# A nanobody against bacterial ribosomal protein bL17

The starting design is this nanobody: EVQLLESGGGEVQPGGSLRLSCAASGFTFSTNRMSWYRQAPGKQREWVSTINPEGDTSYAESVKGRFTISRDNAKNTLYLQMSSLRAEDTAVYYCATYALPPGSSYGGTYYRYWGQGTLVTVKP

Its target is bL17, a protein of the bacterial large ribosomal subunit: MSDLRKLGRRTDHRNAMLRNLVQSLLENGRIITSVTRAKEAQKLAEKMITLAKRGDLHARRQALAYIYNNDVVEKLFDEYGPQYKERNGGYTRVLKMGPRRGDATEMAILELV

This is the structural model for those sequences.
């Protein structure tokens, strides 16, 4: 059993990791991560896109509270909001890639539709 | 090597039309979202339009009703049909995508690729 001291609280690290994954997806359109992380990030990213479809000031403030990079928030509202205006859910997909070499982690692509 | 090569730019009068093309190679074109961006002198590059593999299209508000994005998966070519052109449409137009480089497995890294751009000039 490892007795190594954690550098911080586990929930804080997981939340920061998920926020970074969502930001990277919205910035780049695609990311590669574990299946578990992809599914978690998918839920949060689709929530962000739903906010962008609404497009009001309150929605923008909610997105700014979550996404670190303001340029990504601008992209979210100026590009993705209009892009998905006519779609009701399903803005992303998870494509399973099989286990990663070395540690056998199940990997996936999370991408915008 | 992933390559994107835009063509079809030129000079046109206000109200005129142009068709831009983007020849793509080095990745699986038919499964990738493809986008057009543009950059006017002294401004930041801005999103114009996107088409996904299923054929769904979207447009920036400034070009809706005037521009039509399309793709030909058999020719690995992206198109932008521009009509009712205005002076404000003057810019270098770029196609863009995220793709895995040739020879990469799905475990590889997706990279953002841009073409070199094609200049569209709408005379005042």
């Amino acid at each position: 059993m490892s007795d190594l001291r954690k550098l911080g609280r586990r929930t804080d690290h997981r939340n920061a990791m998920l926020r970074n994954l969502v930001q990277s997806l919205l910035e780049n359109g695609r990311i590669i991560t574990s299946v578990t992380r992809a599914k978690e990030a998918q839920k949060l990213a689709e929530k962000m896109i739903t906010l962008a479809k609404r497009g009001d000031l309150h929605a923008r403030r909610q997105a700014l509270a979550y996404i670190y990079n303001n340029d990504v928030v601008e992209k979210l509202f100026d590009e993705y909001g209009p892009q998905y205006k006519e779609r009701n859910g399903g803005y992303t997909r998870v494509l399973k890639m099989g286990p990663r070499r070395g540690d056998a982690t199940e990997m996936a692509i999370l991408e915008l539709v | 090597e992933v390559q994107l090569l835009e063509s079809g730019g030129g000079e046109v009068q206000p109200g005129g039309s142009l068709r831009l093309s983007c020849a793509a190679s080095g990745f699986t074109f038919s499964t990738n979202r493809m986008s057009w961006y543009r950059q006017a002198p002294g401004k930041q590059r801005e999103w114009v339009s996107t088409i996904n593999p299923e054929g769904d299209t979207s447009y920036a508000e400034s070009v809706k009703g005037r521009f039509t994005i399309s793709r030909d998966n058999a020719k690995n070519t992206l198109y932008l049909q521009m009509s009712s052109l205005r002076a404000e449409d003057t810019a270098v137009y770029y196609c863009a995508t995220y793709a895995l480089p040739p020879g990469s497995s799905y475990g590889g890294t997706y990279y953002r690729y841009w073409g070199q751009g094609t200049l569209v000039t709408v005379k005042p």

All three of the binder's CDR loops reach the target. CDR1 hydrogen-bonds to target R30 and Q83, CDR2 forms salt bridges with target R87 and R93, and the CDR3 tyrosines lie against target N28, R30, I32, M97 and I109. Numbering runs sequentially along each chain and follows no antibody scheme.

Every structure and every effect on binding here is a computed prediction, not a measurement.

## Around the three loops

What does R33→S do? Computed binding goes down. Binder R33 hydrogen-bonds to target Q83 and rests against L112 and V113. Serine is probably too short to do the same, though the model cannot place this design reliably.

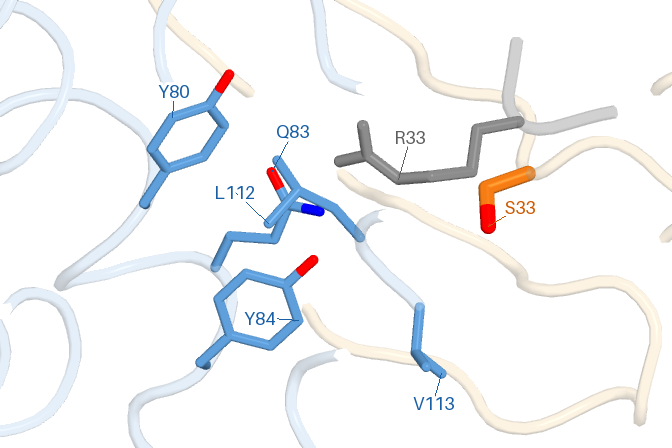
R33→S, with the old side chain gray, the new one orange, and target Y80, Q83, Y84, L112 and V113 blue. Only one of the repeated predictions is pictured each time, with dashes for its possible hydrogen bonds; the discussion ignores those that don't recur across predictions.

How does G107→L/Y110→W fare in CDR3? It comes out behind in the prediction. Binder G107 only grazes target I32, while Y110 lies on target R30, I32 and I109. The added bulk may crowd this patch, but there is no dependable structure to show it.

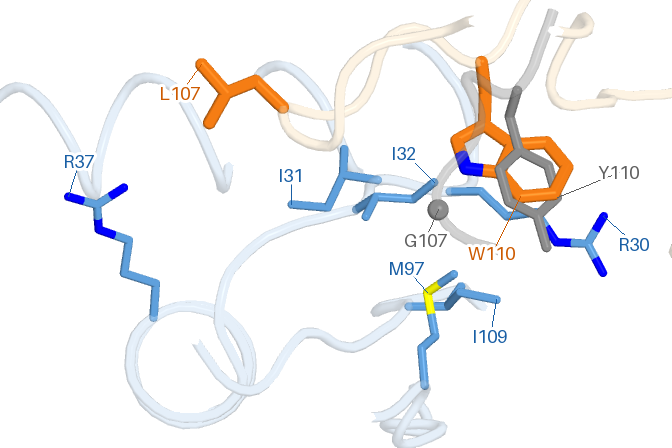
G107→L/Y110→W overlaid on the earlier pose, near target R30, I32 and I109.

What happens with E54→D? Predicted binding falls. Binder E54 forms a salt bridge with target R93. Aspartate keeps the charge but is a carbon shorter, so reach may matter, although this design's placement is uncertain.

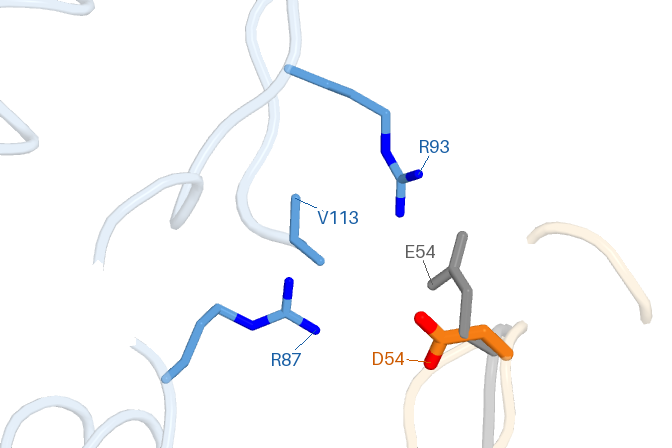
E54→D overlaid on the earlier pose, near target R87, R93 and V113.

What about R33→S/P53→Q? The pair comes out behind in the prediction, with no clear binding position. Binder P53 scarcely meets target R93, and glutamine there does not make up for the serine, which is already unfavorable alone.

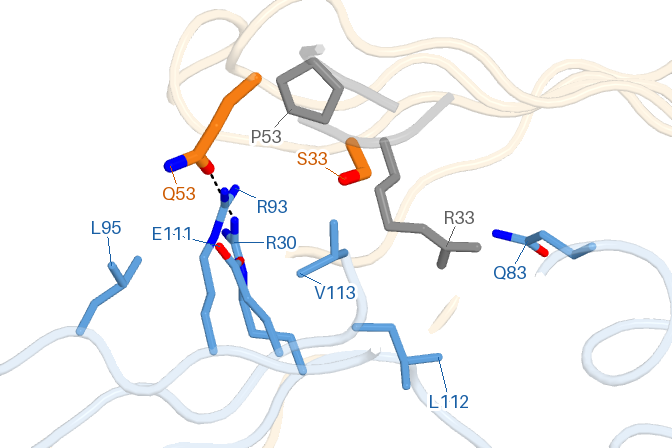
R33→S/P53→Q near target Q83, R93, L112 and V113.

How does E54→D/R112→K compare? Computed binding drops, and the model finds no settled arrangement. Binder R112 sits near the like charge of target K75, and lysine is still positive. E54→D loses alone, so the lysine's own effect is unknown.

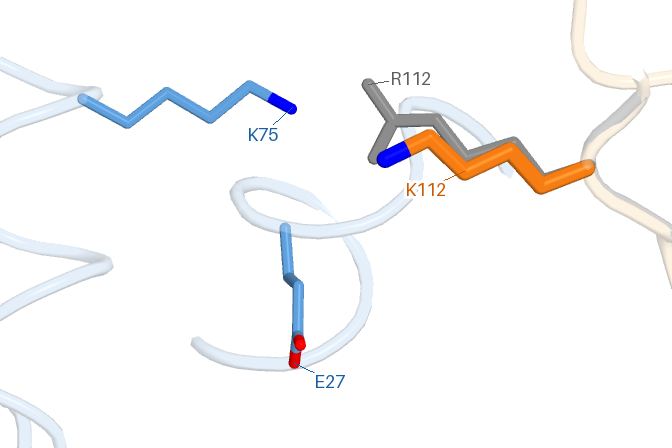
R112→K overlaid on the earlier pose, near target E27 and K75.

## CDR1, CDR2 and the target's C-terminal end

What does P53→R do? Computed binding goes up sharply, and this becomes the best design so far. Where proline hardly reaches the target, arginine lies along target R93 and forms a salt bridge with target E111. These contacts appear to outweigh the cost of bringing positive charges together.

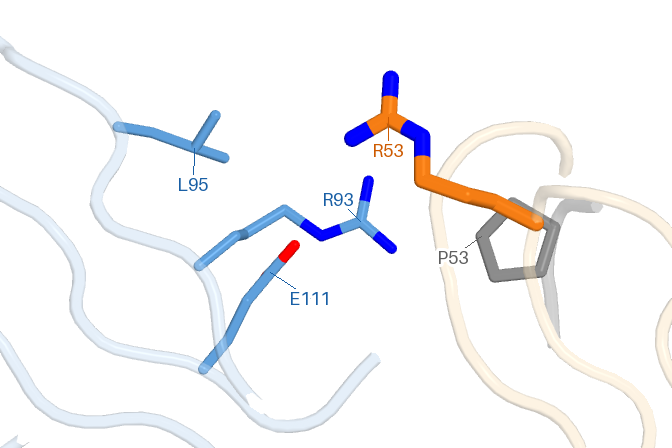
P53→R near target R93, L95 and E111.

From that design, what follows R33→F/R53→E? It lands far behind in the prediction and cannot be placed with confidence. Phenylalanine cannot make binder R33's hydrogen bonds to target Q83 and the V113 backbone, and glutamate may repel target E111. Either mutation could be responsible.

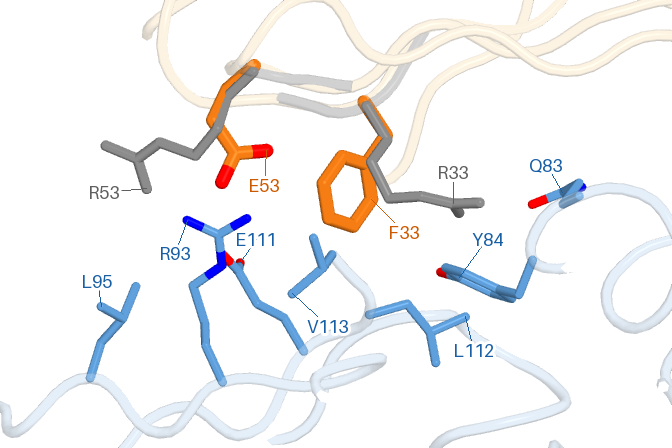
R33→F/R53→E overlaid on the earlier pose, near target Q83, R93, E111 and V113.

How does R53→Y fare? Computed binding goes down. Tyrosine hydrogen-bonds to target R93 and touches V113, but has no charge to pair with target E111. Binder E54 also loses its salt bridge to R93, so the new contacts seem a poor exchange.

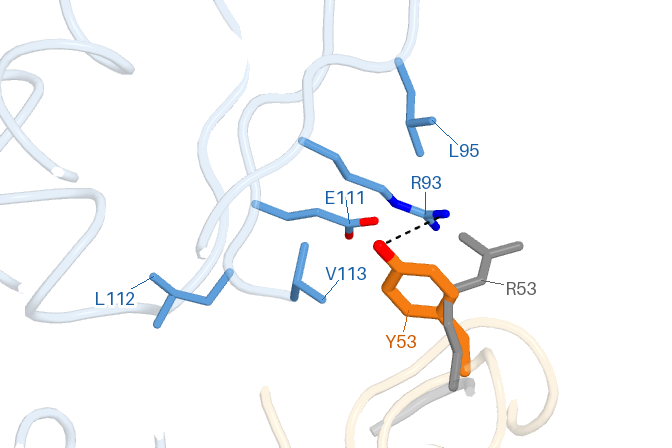
R53→Y near target R93, E111 and V113.

What about R53→S/T109→L? Predicted binding falls steeply, with no trustworthy structure. Serine lacks the length and charge that arginine offers target R93 and E111. Binder T109 only brushes target N28, making position 53 the likelier cause, though the pair cannot settle that.

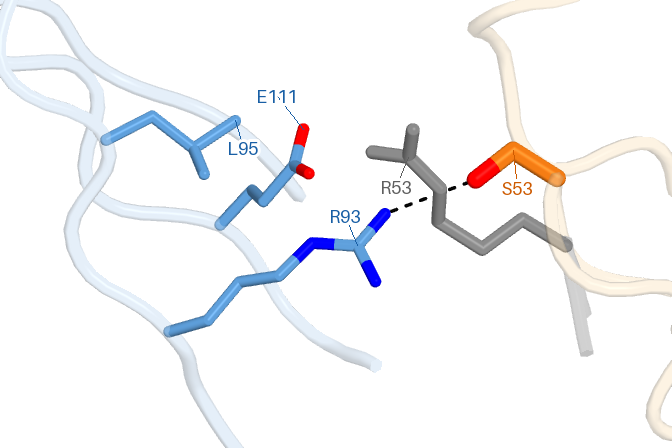
R53→S near target R93, L95 and E111.

What comes of R33→K/Y110→L? The design comes out behind in the prediction. Lysine hydrogen-bonds to target Y84 but gives up Q83, L112 and V113. Leucine keeps target R30 but leaves I31 and I32, and binder L100 also loses I32. Both patches thin out, so neither mutation can be singled out.

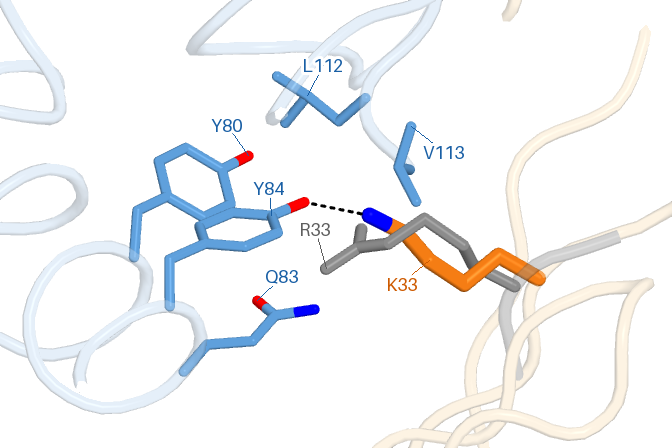
R33→K near target Q83, Y84, L112 and V113.

And N52→M/T109→S? Computed binding goes down a long way. Binder N52 rests on target V113, whereas methionine meets target Y84 instead. Binder R33 stops packing against V113, and L100 leaves target I32. Position 109 has little contact before or after, which suggests that the trouble lies around V113.

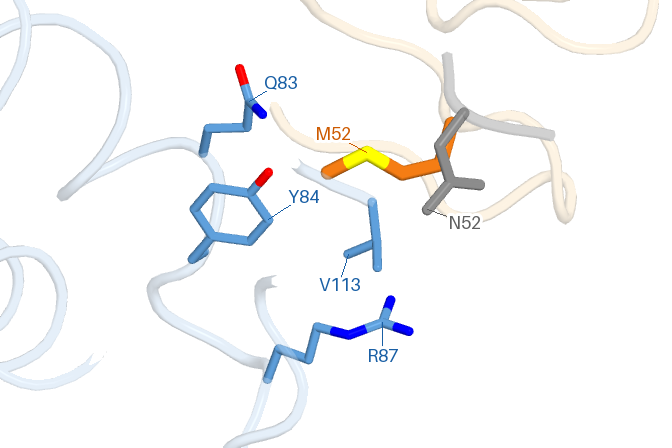
N52→M near target Q83, Y84, R87 and V113.

What does N32→R do? Predicted binding declines. Binder N32 hydrogen-bonds to target R30, and arginine replaces that bond with contact between like charges, a plausible penalty. Binder Y110 gains a hydrogen bond to R30, but R53 and L100 lose their packing on target R93 and I32.

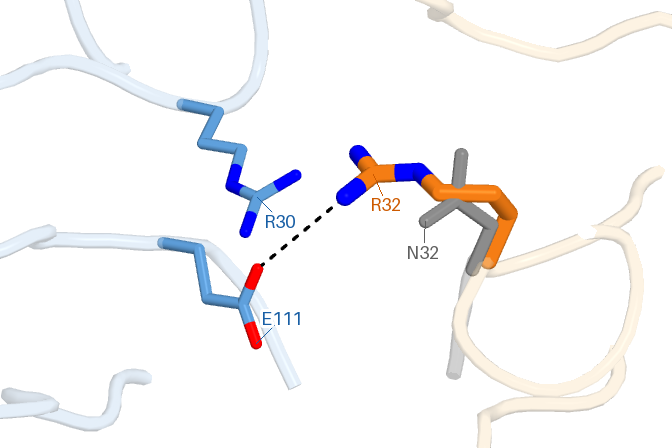
N32→R near target R30 and E111.

How does R33→L compare? It finishes far behind in the prediction, without a reliable placement. Leucine is hydrophobic, like target L112 and V113, but its side chain cannot hydrogen-bond. Together with the serine result, this suggests that position 33 needs both length and a polar tip.

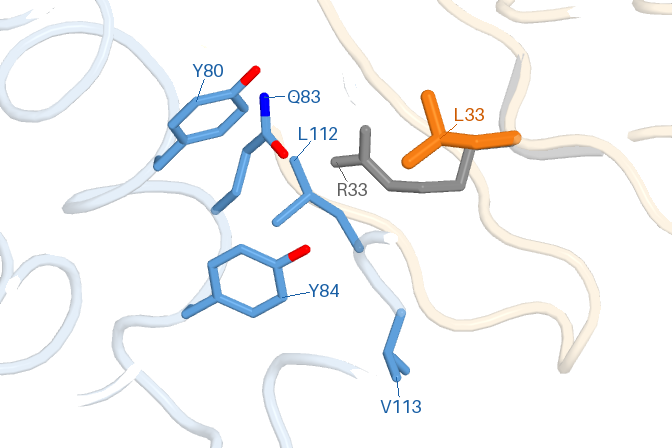
R33→L overlaid on the earlier pose, near target Q83, L112 and V113.

## CDR3, CDR2 and the target's strands

What happens with Y98→D/Y110→F? Computed binding goes up, and both mutations join R53 in the best design so far. Aspartate gives up hydrogen bonds to target E27 and K75, but keeps the backbone bond to target R30 and now packs against it. Phenylalanine holds target R30, I31 and I32 and adds I109, a largely hydrophobic patch that may suit a plain ring. The gain belongs to the pair.

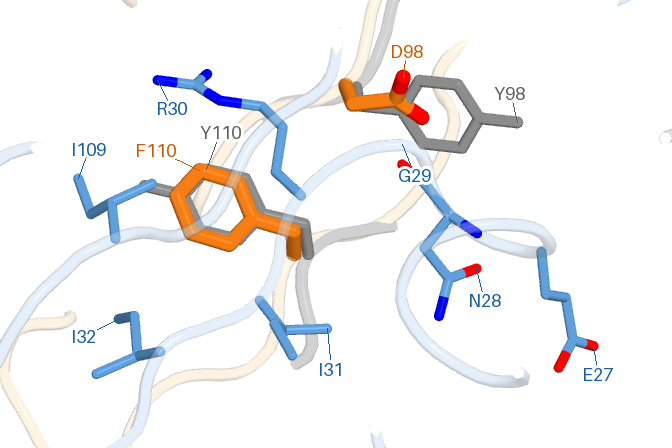
Y98→D/Y110→F near target N28, R30, I31, I32 and I109.

What about S58→V/Y106→I? This design comes out behind in the prediction. Valine touches target Q83 as serine does. Binder Y106 hydrogen-bonds to the backbone of target M97, G98 and P99, whereas isoleucine keeps only packing on M97 and M107. That is the likelier cost, though binder K64 also loses a salt bridge with target E86, while R53 regains one with target E111.

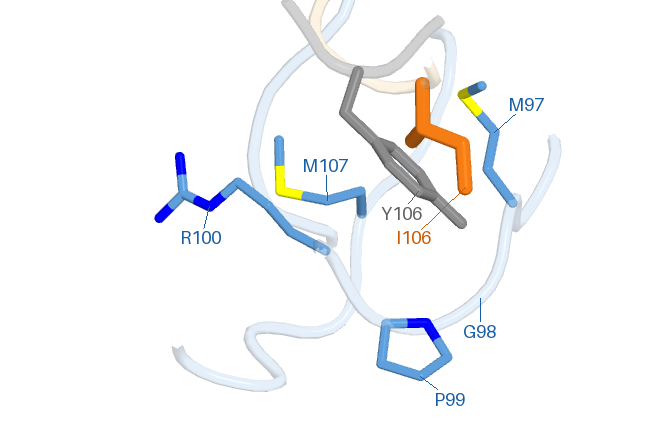
Y106→I near target M97, G98, P99, R100 and M107.

How does R53→Y fare alongside D98 and F110? Computed binding goes down again. Tyrosine meets target R93 and V113 as before, and binder E54 again loses its salt bridge to R93. Binder R33 and K64 also lose their bonds to target Y84 and E86, so the ring may unsettle other contacts.

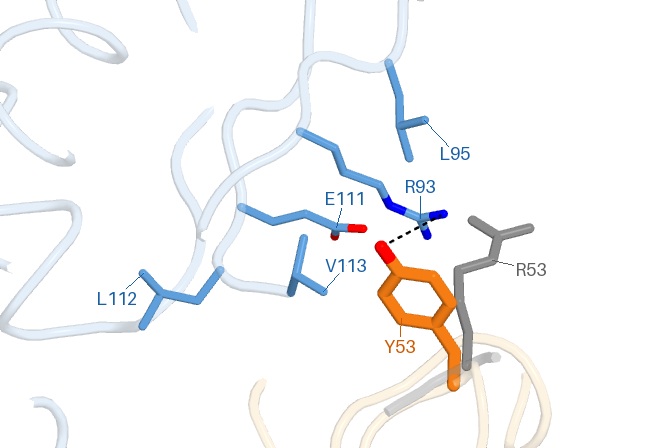
R53→Y beside target R93, L95, E111 and V113.

What does D98→Q/G107→P do? It comes out ahead in the prediction, and both mutations are carried forward. Glutamine keeps aspartate's contacts and adds a hydrogen bond to the backbone of target R30. Proline settles on target I32, which binder L100 leaves, and may stiffen the loop. Either or both could explain the gain.

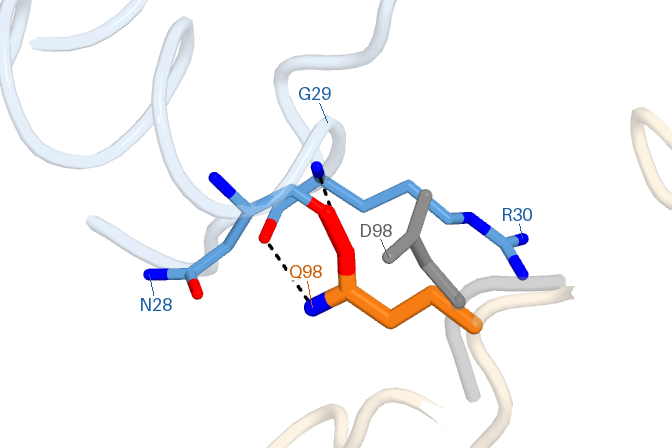
D98→Q near target N28, G29 and R30.

What comes of Q98→N/R112→Q? Computed binding stays about level, so the best design so far is unchanged. Asparagine bonds to the backbone of target N28 instead of R30, glutamine removes the like charge near target K75, and binder T50 gains a hydrogen bond to target Q83. The effects may be small or may cancel.

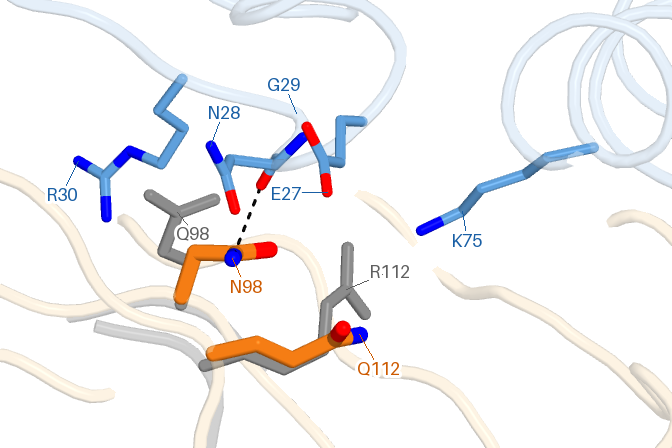
Q98→N/R112→Q near target N28, R30 and K75.

## The whole interface

The best design overall carries P53→R/Y98→Q/G107→P/Y110→F: EVQLLESGGGEVQPGGSLRLSCAASGFTFSTNRMSWYRQAPGKQREWVSTINREGDTSYAESVKGRFTISRDNAKNTLYLQMSSLRAEDTAVYYCATQALPPGSSYPGTFYRYWGQGTLVTVKP

It comes out far ahead of the start in the prediction, and its interface is modelled with confidence.

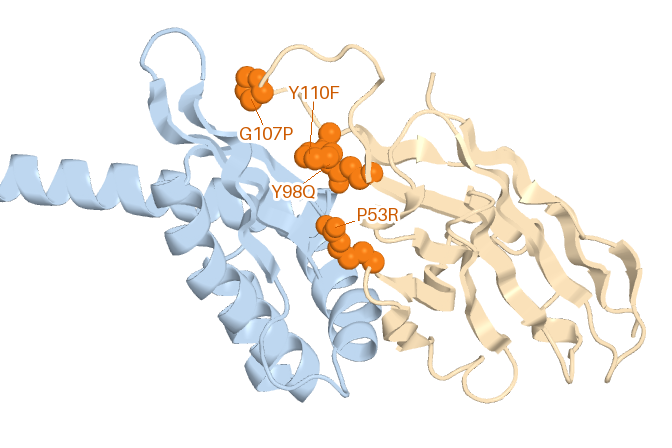
The final complex, with the target pale blue, the binder pale orange and side chains that differ from the start as orange spheres.

## What this target wants from a binder

Around the target's C-terminal end, the predictions favor long, charged side chains. Binder R33 reaches target Q83, Y84, L112 and V113, with the compact N52 alongside, and binder E54 pairs with target R93. Arginine at binder position 53 gives the only gain traced to a single mutation. It lies along target R93, but its salt bridge to E111 is absent from the final model, so that bridge is unlikely to be the whole explanation.

Along the target's strands, the predictions favor neutral hydrogen-bonding side chains at binder positions 32 and 98, facing target R30. They also favor designs with binder P107 and F110 on the hydrophobic patch around target I32, and Y106 against target M97 to R100. All the CDR3 evidence comes from paired mutations.

The predictions count against a short or purely hydrophobic residue at binder position 33, arginine at 32, proline or tyrosine at 53, and a shorter acid at 54. Less certainly, they disfavor methionine at 52, isoleucine at 106, and leucine or tryptophan at 110.